# Nanobody Variants Against the O-Methyltransferase MdmC

The target is the O-methyltransferase MdmC from Pseudomonadota.

Target sequence: MNSSLQQIAFQQQWSNVDDYLEKVLLHPSPNLDKTLEYNTSQGLPAIDVSPLQGQFLHMMVQISGAKRILEFGTLGGYSSQCMAAALPDDGLLITLEKEPEVAKVALHNIERAQLDHKIRIIVGDASKTLPTLAEEEPFDLIFIDADKESSLLYLDWSIRLGRPGSIIIIDNVIREGAILHEQRDKSTDGICQALESMLKRPEITVTALQMVGKKGWDGFALLRINTNK

Starting nanobody, numbered sequentially along the chain: EVQLVESGGGVVQPGGSLRLSCAASGFTISGYVLYWYRQAAGIERELIASIGRYGSTEYVDSVKGRFTISRDNSENTMYLQMNSLRAEDTGLYYCATRNYFKRGGGLVWGQGTLVTVSS

Predicted starting complex, target first:
């Protein structure tokens, strides 16, 4: 067996393992399945988190005890549903979406799942929305999954909108290794700017995990706003 | 309906070139890992190339340096440029992607396009 065949077989193996794990670990979720189907029918790109990644986010809400969640980037509402399903009855997830037509798709999915009392979609330019959120209670968990060019801005706002002990998750920080390239597109460059700022911020503790699966090679950064002085 | 349709196959002499296309419909390819497989007579389908959602590529040794996989998300199409073709490259060529609409889903396949390399 030659090394190039083994390299291509890695993607097949990652995909097959994800399929297996989804089958044996995840309960059927008709509303989440219909969300993915509806998103496709409405022309949205298939950039939703995987079902296993969605379950990870669900569990992070449970583990952190989060009651207020901020999400950058709604798309069709898949990750919004995963996280909001873990909220207590009085919990709230606020999700920011730039495009009104995308928000309509997400609203349809959220209403079908009967989660519209726990999820608020705010449509528009995040630079105008974020200051108004600073007048409200802080967020316990923040998921950054929007335009990567603005990752540094979103990180700065997430720290401001959080509190001691808040969790911040930044998706898509590995990008098939493009973060190591000398020439980067704007999205990868924005991610690198955010990552390279981390050691200059004594108020956070941070790590990143690489992941492989049926969507290829990527990963996320996990941050916690420190609780001591 | 999610569909993949290959085109560009044909008969070519050894050393020649062909460009295969894989047009997708019923979904956008943005966000998908895309694959080329080939099947020679009497042999199981083999994966020969893949391209990730951010553009990274992998190839089996037998085609590396001769074949180039690419994607054009705006045209919803994947390509395989095949240069320096050899007799052993003869076979049916399939494009494929992972079915992301169902948990635990498998591959979605095209119908295949025939490439014949003969003098």
């Amino acid at each position: 067996m030659n090394s190039s065949l083994q390299q291509i077989a890695f993607q097949q193996q990652w995909s097959n393992v994800d399929d297996y794990l989804e089958k044996v670990l995840l309960h059927p979720s008709p509303n989440l399945d219909k969300t993915l189907e509806y998103n496709t029918s409405q022309g949205l790109p298939a950039i939703d988190v995987s079902p296993l990644q969605g379950q990870f986010l669900h569990m992070m809400v449970q583990i952190s005890g989060a009651k207020r969640i901020l999400e950058f980037g709604t798309l069709g509402g898949y990750s919004s549903q995963c996280m909001a399903a873990a909220l207590p009855d009085d919990g709230l997830l606020i999700t920011l979406e730039k495009e009104p037509e995308v928000a309509k798709v997400a609203l349809h999915n959220i209403e079908r799942a009967q989660l519209d009392h726990k999820i608020r979609i705010i449509v528009g330019d995040a630079s105008k929305t974020l200051p108004t959120l600073a007048e409200e209670e802080p967020f316990d968990l923040i998921f950054i999954d929007a335009d990567k060019e603005s990752s540094l801005l979103y990180l700065d706002w997430s720290i401001r909108l959080g509190r001691p002990g808040s969790i911040i998750i930044i998706d898509n920080v590995i990008r098939e290794g493009a973060i190591l390239h000398e020439q980067r597109d704007k999205s990868t460059d924005g991610i690198c700017q955010a990552l390279e700022s981390m050691l200059k911020r004594p108020e956070i503790t941070v790590t990143a995990l690489q992941m492989v699966g049926k969507k290829g090679w990527d990963g996320f950064a996990l941050l916690r706003i420190n609780t001591n002085k | 309906e999610v569909q993949l349709v290959e085109s560009g196959g044909g008969v070519v002499q050894p050393g020649g070139s062909l460009r295969l296309s894989c047009a997708a419909s019923g979904f956008t390819i943005s966000g998908y890992v895309l694959y080329w497989y080939r099947q020679a007579a009497g042999i199981e389908r083999e994966l020969i190339a893949s391209i990730g959602r951010y553009g990274s590529t992998e190839y089996v040794d037998s085609v590396k340096g001769r074949f180039t996989i690419s994607r054009d998300n705006s045209e919803n199409t994947m390509y395989l440029q095949m240069n320096s073709l050899r007799a052993e490259d003869t076979g049916l060529y399939y494009c494929a992607t992972r079915n992301y609409f169902k948990r635990g889903g498998g591959l979605v396949w095209g119908q295949g396009t025939l490439v014949t390399v003969s003098s």

Every structure and every verdict on binding comes from prediction, not measurement.

## 1. E58→Y and G104→S

For the variant with E58→Y in CDR2 and G104→S in CDR3, predicted affinity declines sharply. In the starting binder, E58 has no stable partner, while the backbone of G104 hydrogen-bonds to target E22. The candidate cannot be placed reliably on the target, so contacts cannot show which change is responsible. The starting design remains the current lead.

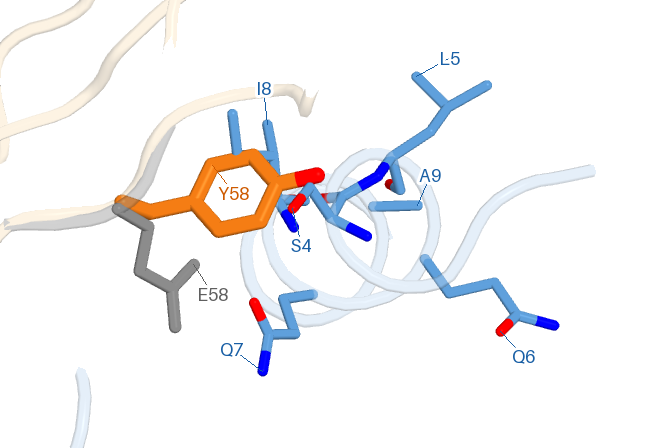
E58→Y is overlaid on the earlier pose beside target S4 through A9, with the old side chain gray, the new one orange and target residues blue. These views use one predicted model apiece and draw its polar contacts as dashes; only those that persist from model to model count as bonds in the text.

## 2. S30→I and R53→E

The predicted affinity conferred by S30→I in CDR1 and R53→E in CDR2 exceeds that of the current lead. Binder I30 keeps the backbone hydrogen bond to target A46 and, along with binder T28, now rests against target P45. Binder E53 retains a backbone bond to target E176, giving up both the salt bridge to target D218 and a like-charge approach to target K215.

Nonpolar contact with the proline ring plausibly helps, although the two changes cannot be separated. Both are carried forward.

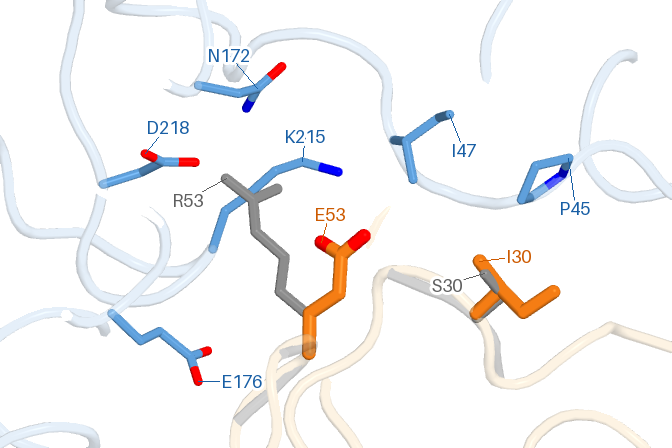
S30→I and R53→E are shown with target P45, E176, K215 and D218.

## 3. V33→Y and G55→H

The candidate with V33→Y in CDR1 and G55→H in CDR2 registers a fall in predicted affinity. Binder Y33 still meets target Q11 but exchanges target K215 for G216. Binder H55 only grazes target E176, to which the glycine made a backbone hydrogen bond. Either ring may be too bulky for its site, and neither is kept.

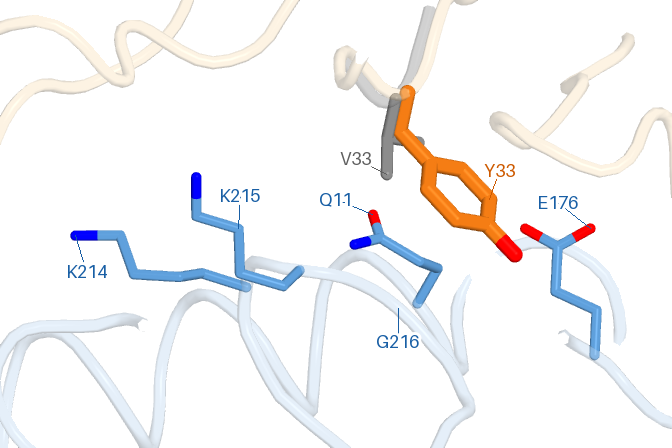
V33→Y is shown with target Q11, K215 and G216.

## 4. G31→V and S50→T

With G31→V in CDR1 and S50→T in CDR2, the binder is predicted to hold the target far less firmly. In the current lead, G31 lightly brushes target A46 and I47, and S50 does the same at target Q11. Branched side chains might crowd these margins, but the candidate yields no dependable pose in which to check. Both changes are dropped.

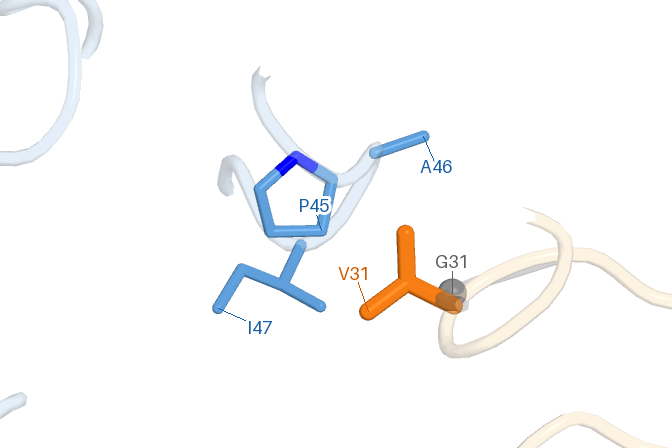
G31→V is overlaid on the earlier pose beside target P45, A46 and I47.

## 5. Y32→S, E58→N and R103→S

After Y32→S, E58→N and R103→S, one in each CDR, predicted affinity stands far below that of the current lead. Binder S32 loses the tyrosine's contact with target A46. Binder E58, which in this lead lies against target A9 and F10 and bonds to the backbone of F10 and Q11, gives way to an asparagine touching target I8. Binder S103 hydrogen-bonds to target D33 but lacks the arginine's bonds to the target backbone at E22 and L26.

Shortening three side chains probably thins the interface in several places at once. The current lead stays.

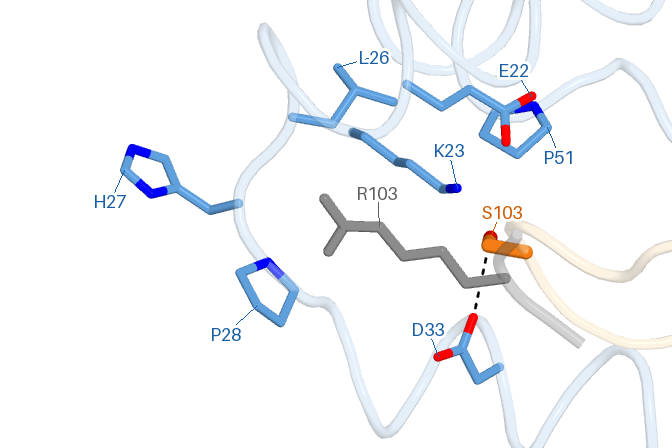
R103→S is shown with target E22, L26 and D33.

## 6. R98→N

For the R98→N variant, altered in CDR3, predicted affinity improves. The arginine lies against target S15 and forms a salt bridge with target D19, both helical residues, whereas the asparagine only skims target S15 and K214. Elsewhere, binder Y100 gains target A46, binder R103 settles against target E22 and P28, and binder F101 leaves target L36.

The local contacts do not explain the gain, though a smaller residue may let the loop seat better. N98 joins the current lead.

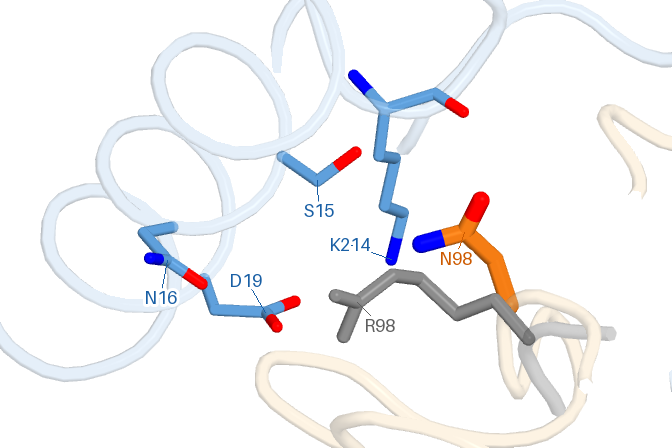
R98→N is shown with target S15, D19 and K214.

## 7. V33→E

The predicted affinity conferred by V33→E in CDR1 trails that of the current lead by a wide margin. The valine sits against target Q11 and K215. A glutamate might seem a natural partner for that lysine, yet no credible bound pose emerges. The site may need a compact nonpolar group, since partly burying a carboxylate strips it of water. The binder keeps V33.

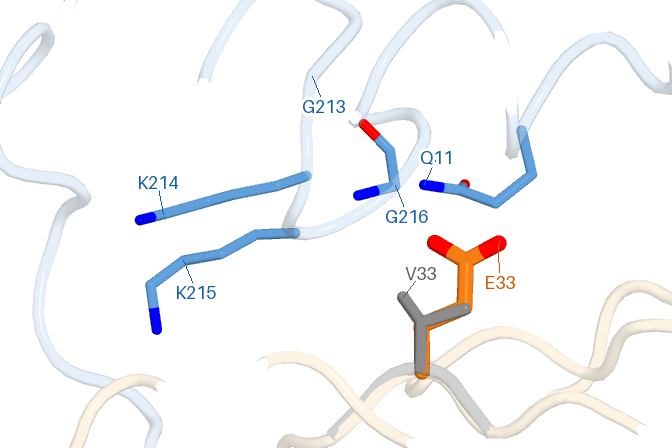
V33→E is overlaid on the earlier pose beside target Q11, K214 and K215.

## 8. Y54→K, S56→N and F101→V

Combining Y54→K and S56→N in CDR2 with F101→V in CDR3 sends predicted affinity down. Binder K54 loses the tyrosine's hydrogen bond to target D218 and brings a positive charge near target R175. Target E176 loses its hydrogen bonds with the binder's S56 side chain and G55 backbone. Binder V101 touches target L36 and E37 in place of E37 and T40.

New polar contacts from CDR3, including a salt bridge from binder R103 to target D33, apparently fail to compensate. None of the changes is kept.

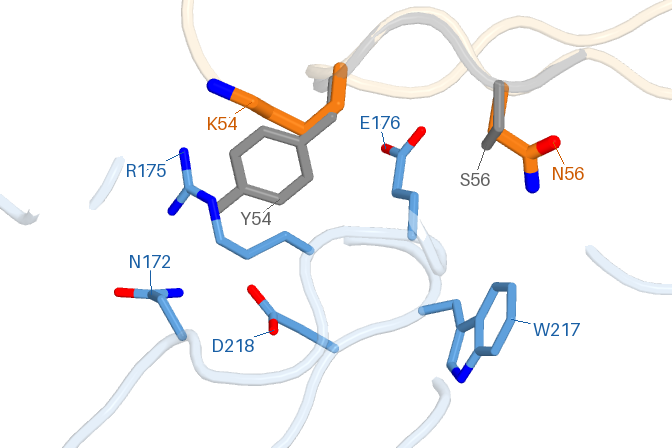
Y54→K and S56→N are shown with target R175, E176 and D218.

## 9. E53→R, S56→L and Y100→L

With E53→R and S56→L in CDR2 and Y100→L in CDR3, the binder is predicted to hold the target more firmly. Binder R53 recovers the salt bridge to target D218, despite again approaching target K215. Binder L56 gives up a side-chain hydrogen bond to target E176 but keeps the backbone bond and reaches target W217, on a strand. Binder L100 preserves contact with target A46, K214 and K215, without the tyrosine's bond to the K214 backbone.

Leucine against tryptophan is a plausible hydrophobic gain, but no change is isolated. All three pass into the current lead.

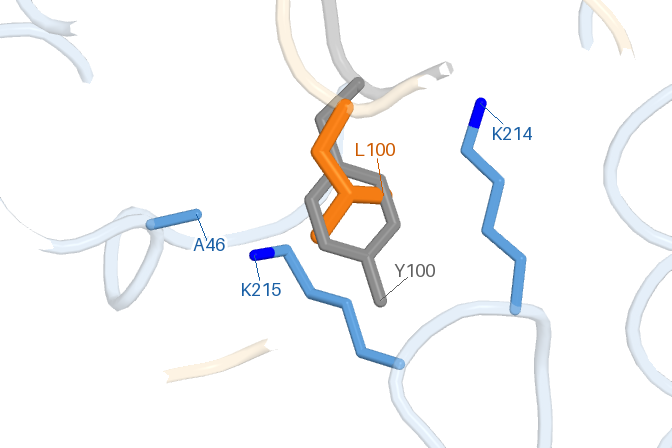
Y100→L is shown with target A46, K214 and K215.

## 10. L56→E and G104→Q

After L56→E in CDR2 and G104→Q in CDR3, predicted affinity stands below that of the current lead. Binder E56 loses target W217 and remains beside target E176, where acid next to acid is probably unfavorable. Binder Q104 lies against target D19 and K23, whereas the glycine only grazes target E22 and K214. Either change could carry the cost, and both are dropped.

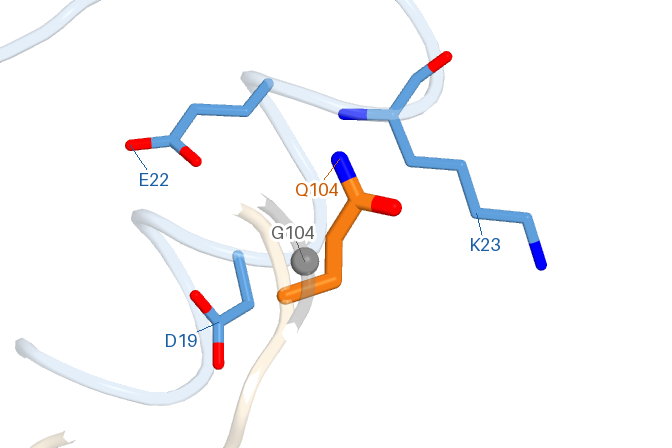
G104→Q is shown with target D19, E22 and K23.

## 11. E58→L

For the E58→L variant, altered in CDR2, predicted affinity holds about steady. The glutamate's contacts with target A9 and F10 disappear, as do its bonds to the target backbone at F10 and Q11. The leucine instead meets target Q7 and I8, while binder framework residue L47 shifts from target A9 to I8. New packing seems to offset the lost hydrogen bonds. The current lead retains E58.

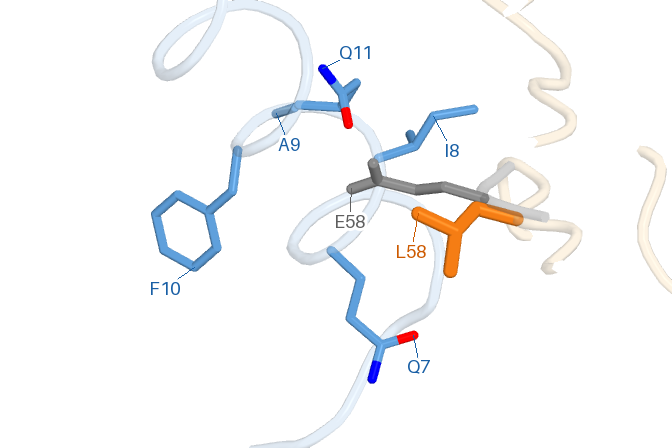
E58→L is shown with target Q7 through Q11.

## 12. Y54→R

The predicted affinity conferred by Y54→R in CDR2 trails that of the current lead. The arginine gains a salt bridge to target D185 and a hydrogen bond to target T188. However, it abandons the tyrosine's packing and hydrogen bond at target D218, and it comes close to the like charge of target R175. This single change suggests that a neutral ring reaching D218 is worth more than the new ion pair. Binder Y54 stays.

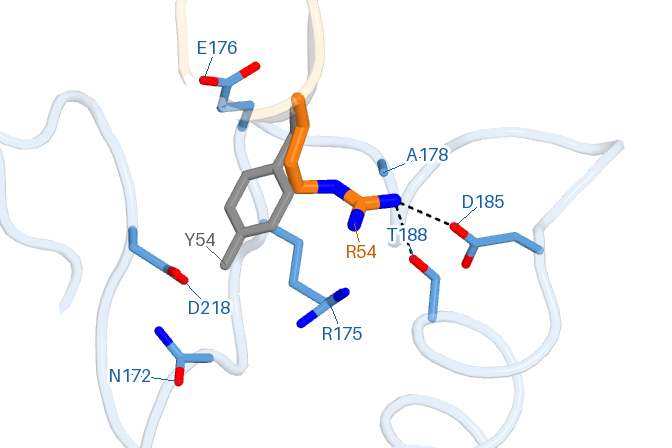
Y54→R is shown with target R175, D185, T188 and D218.

## 13. S50→Y and R53→Y

The candidate with S50→Y and R53→Y, both in CDR2, shows essentially flat predicted affinity. Binder Y50 lies against target I8 and Q11, where the serine scarcely reaches Q11. Binder Y53 keeps the backbone bond to target E176 and meets target I47, shedding both the attraction to target D218 and the likely repulsion from K215.

Binder L47, V60 and D61 gain contacts near the target's N-terminus, while binder L47 and E58 leave target A9 and E58 loses its bond to target F10. Gains and losses appear to cancel, and the current lead is unchanged.

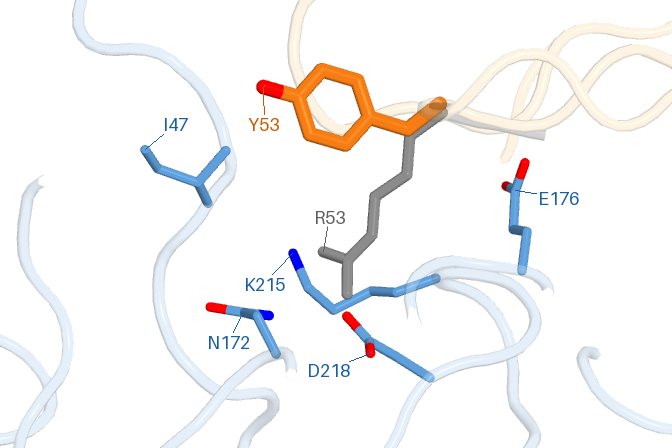
R53→Y is shown with target I47, E176, K215 and D218.

## 14. Y35→T

With Y35→T in CDR1, the binder is predicted to hold the target about as firmly as before. The tyrosine touches target Q11 and hydrogen-bonds to target S15, while the threonine has no lasting partner. Those contacts therefore seem to contribute little on balance. The current lead keeps Y35.

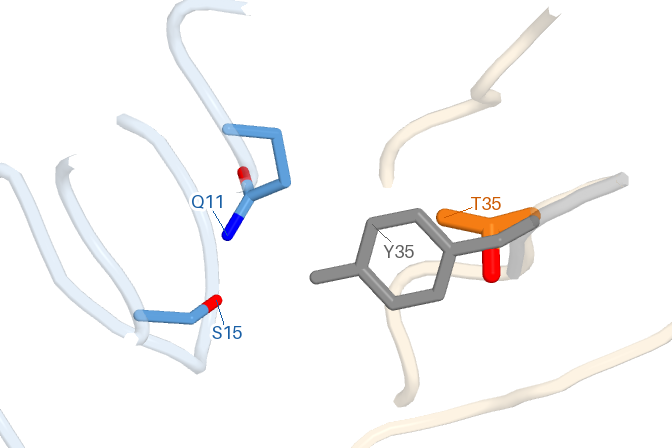
Y35→T is shown with target Q11 and S15.

## 15. G31→D and Y54→L

After G31→D in CDR1 and Y54→L in CDR2, predicted affinity stands far below that of the current lead. Binder D31 meets the target loop at P45, A46 and I47 more fully than glycine does, but binder T28 and I30 lose P45, and I30 loses its backbone bond to A46. Binder L54 stays with target R175 and E176 but no longer reaches D218.

The aspartate may push CDR1 out of position while the leucine loosens CDR2. Neither change is kept.

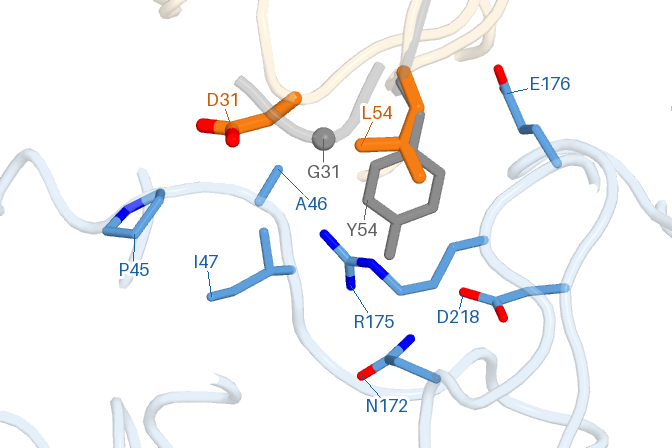
G31→D and Y54→L are shown with target P45, A46, I47, R175, E176 and D218.

## 16. I30→S and N98→D

For the variant with I30→S in CDR1 and N98→D in CDR3, predicted affinity declines. Binder S30 keeps the backbone bond to target A46, but neither it nor binder T28 rests on target P45. Binder D98 reproduces the asparagine's contacts in this lead, bonding to target S15 and touching K214. The lost proline contact is the visible difference, consistent with candidate 2, although the added charge may also matter. The current lead stays.

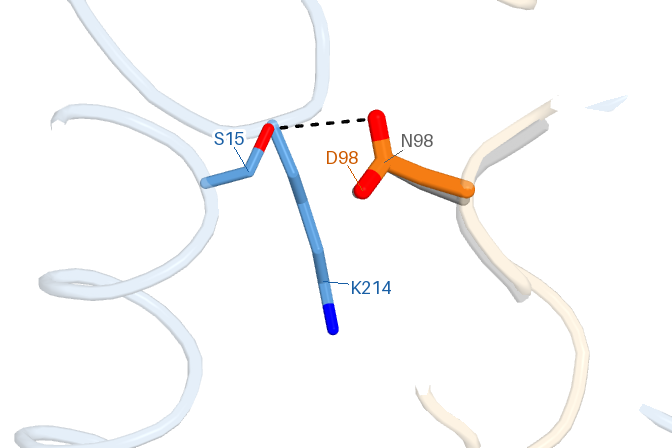
N98→D is shown with target S15 and K214.

## What the predictions favor

The best design overall is candidate 9, which differs from the start by S30→I, S56→L, R98→N and Y100→L. Its predicted binding is far better, and its interface is modelled with confidence.

Final sequence: EVQLVESGGGVVQPGGSLRLSCAASGFTIIGYVLYWYRQAAGIERELIASIGRYGLTEYVDSVKGRFTISRDNSENTMYLQMNSLRAEDTGLYYCATNNLFKRGGGLVWGQGTLVTVSS

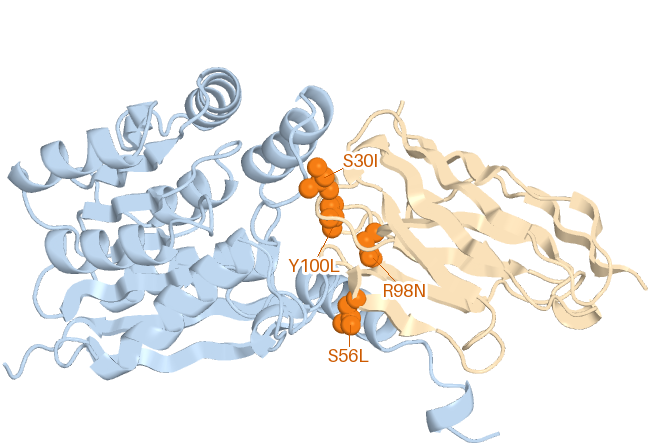
The final complex is shown with the target pale blue, the binder pale orange and the side chains that differ from the start as orange spheres.

The predictions favor a CDR2 whose backbone, from binder position 53 to 56, hydrogen-bonds to target E176. Within that stretch they prefer tyrosine at 54, reaching target D218, and the best combination has leucine at 56 against target W217. Arginine at binder 53 pairs with D218 but does not appear essential.

In CDR1, they favor a nonpolar residue at 30 against target P45, glycine at 31, and a compact valine at 33 against target Q11 and K215. In CDR3, they prefer asparagine to arginine at 98 and accept leucine at 100. Binder Y32 and R103 are reasonable to retain, although neither is tested alone. Binder positions 35 and 58 are more permissive, tolerating threonine and leucine respectively.

The clearest things to avoid are a positive charge at binder 54 and a negative one at binder 33. Every candidate that replaces binder G31, G55 or G104 also loses predicted affinity, though always alongside another change. A salt bridge alone is a poor guide on this surface, since the arginines at binder 54 and 98 each form one and still rank below a neutral residue.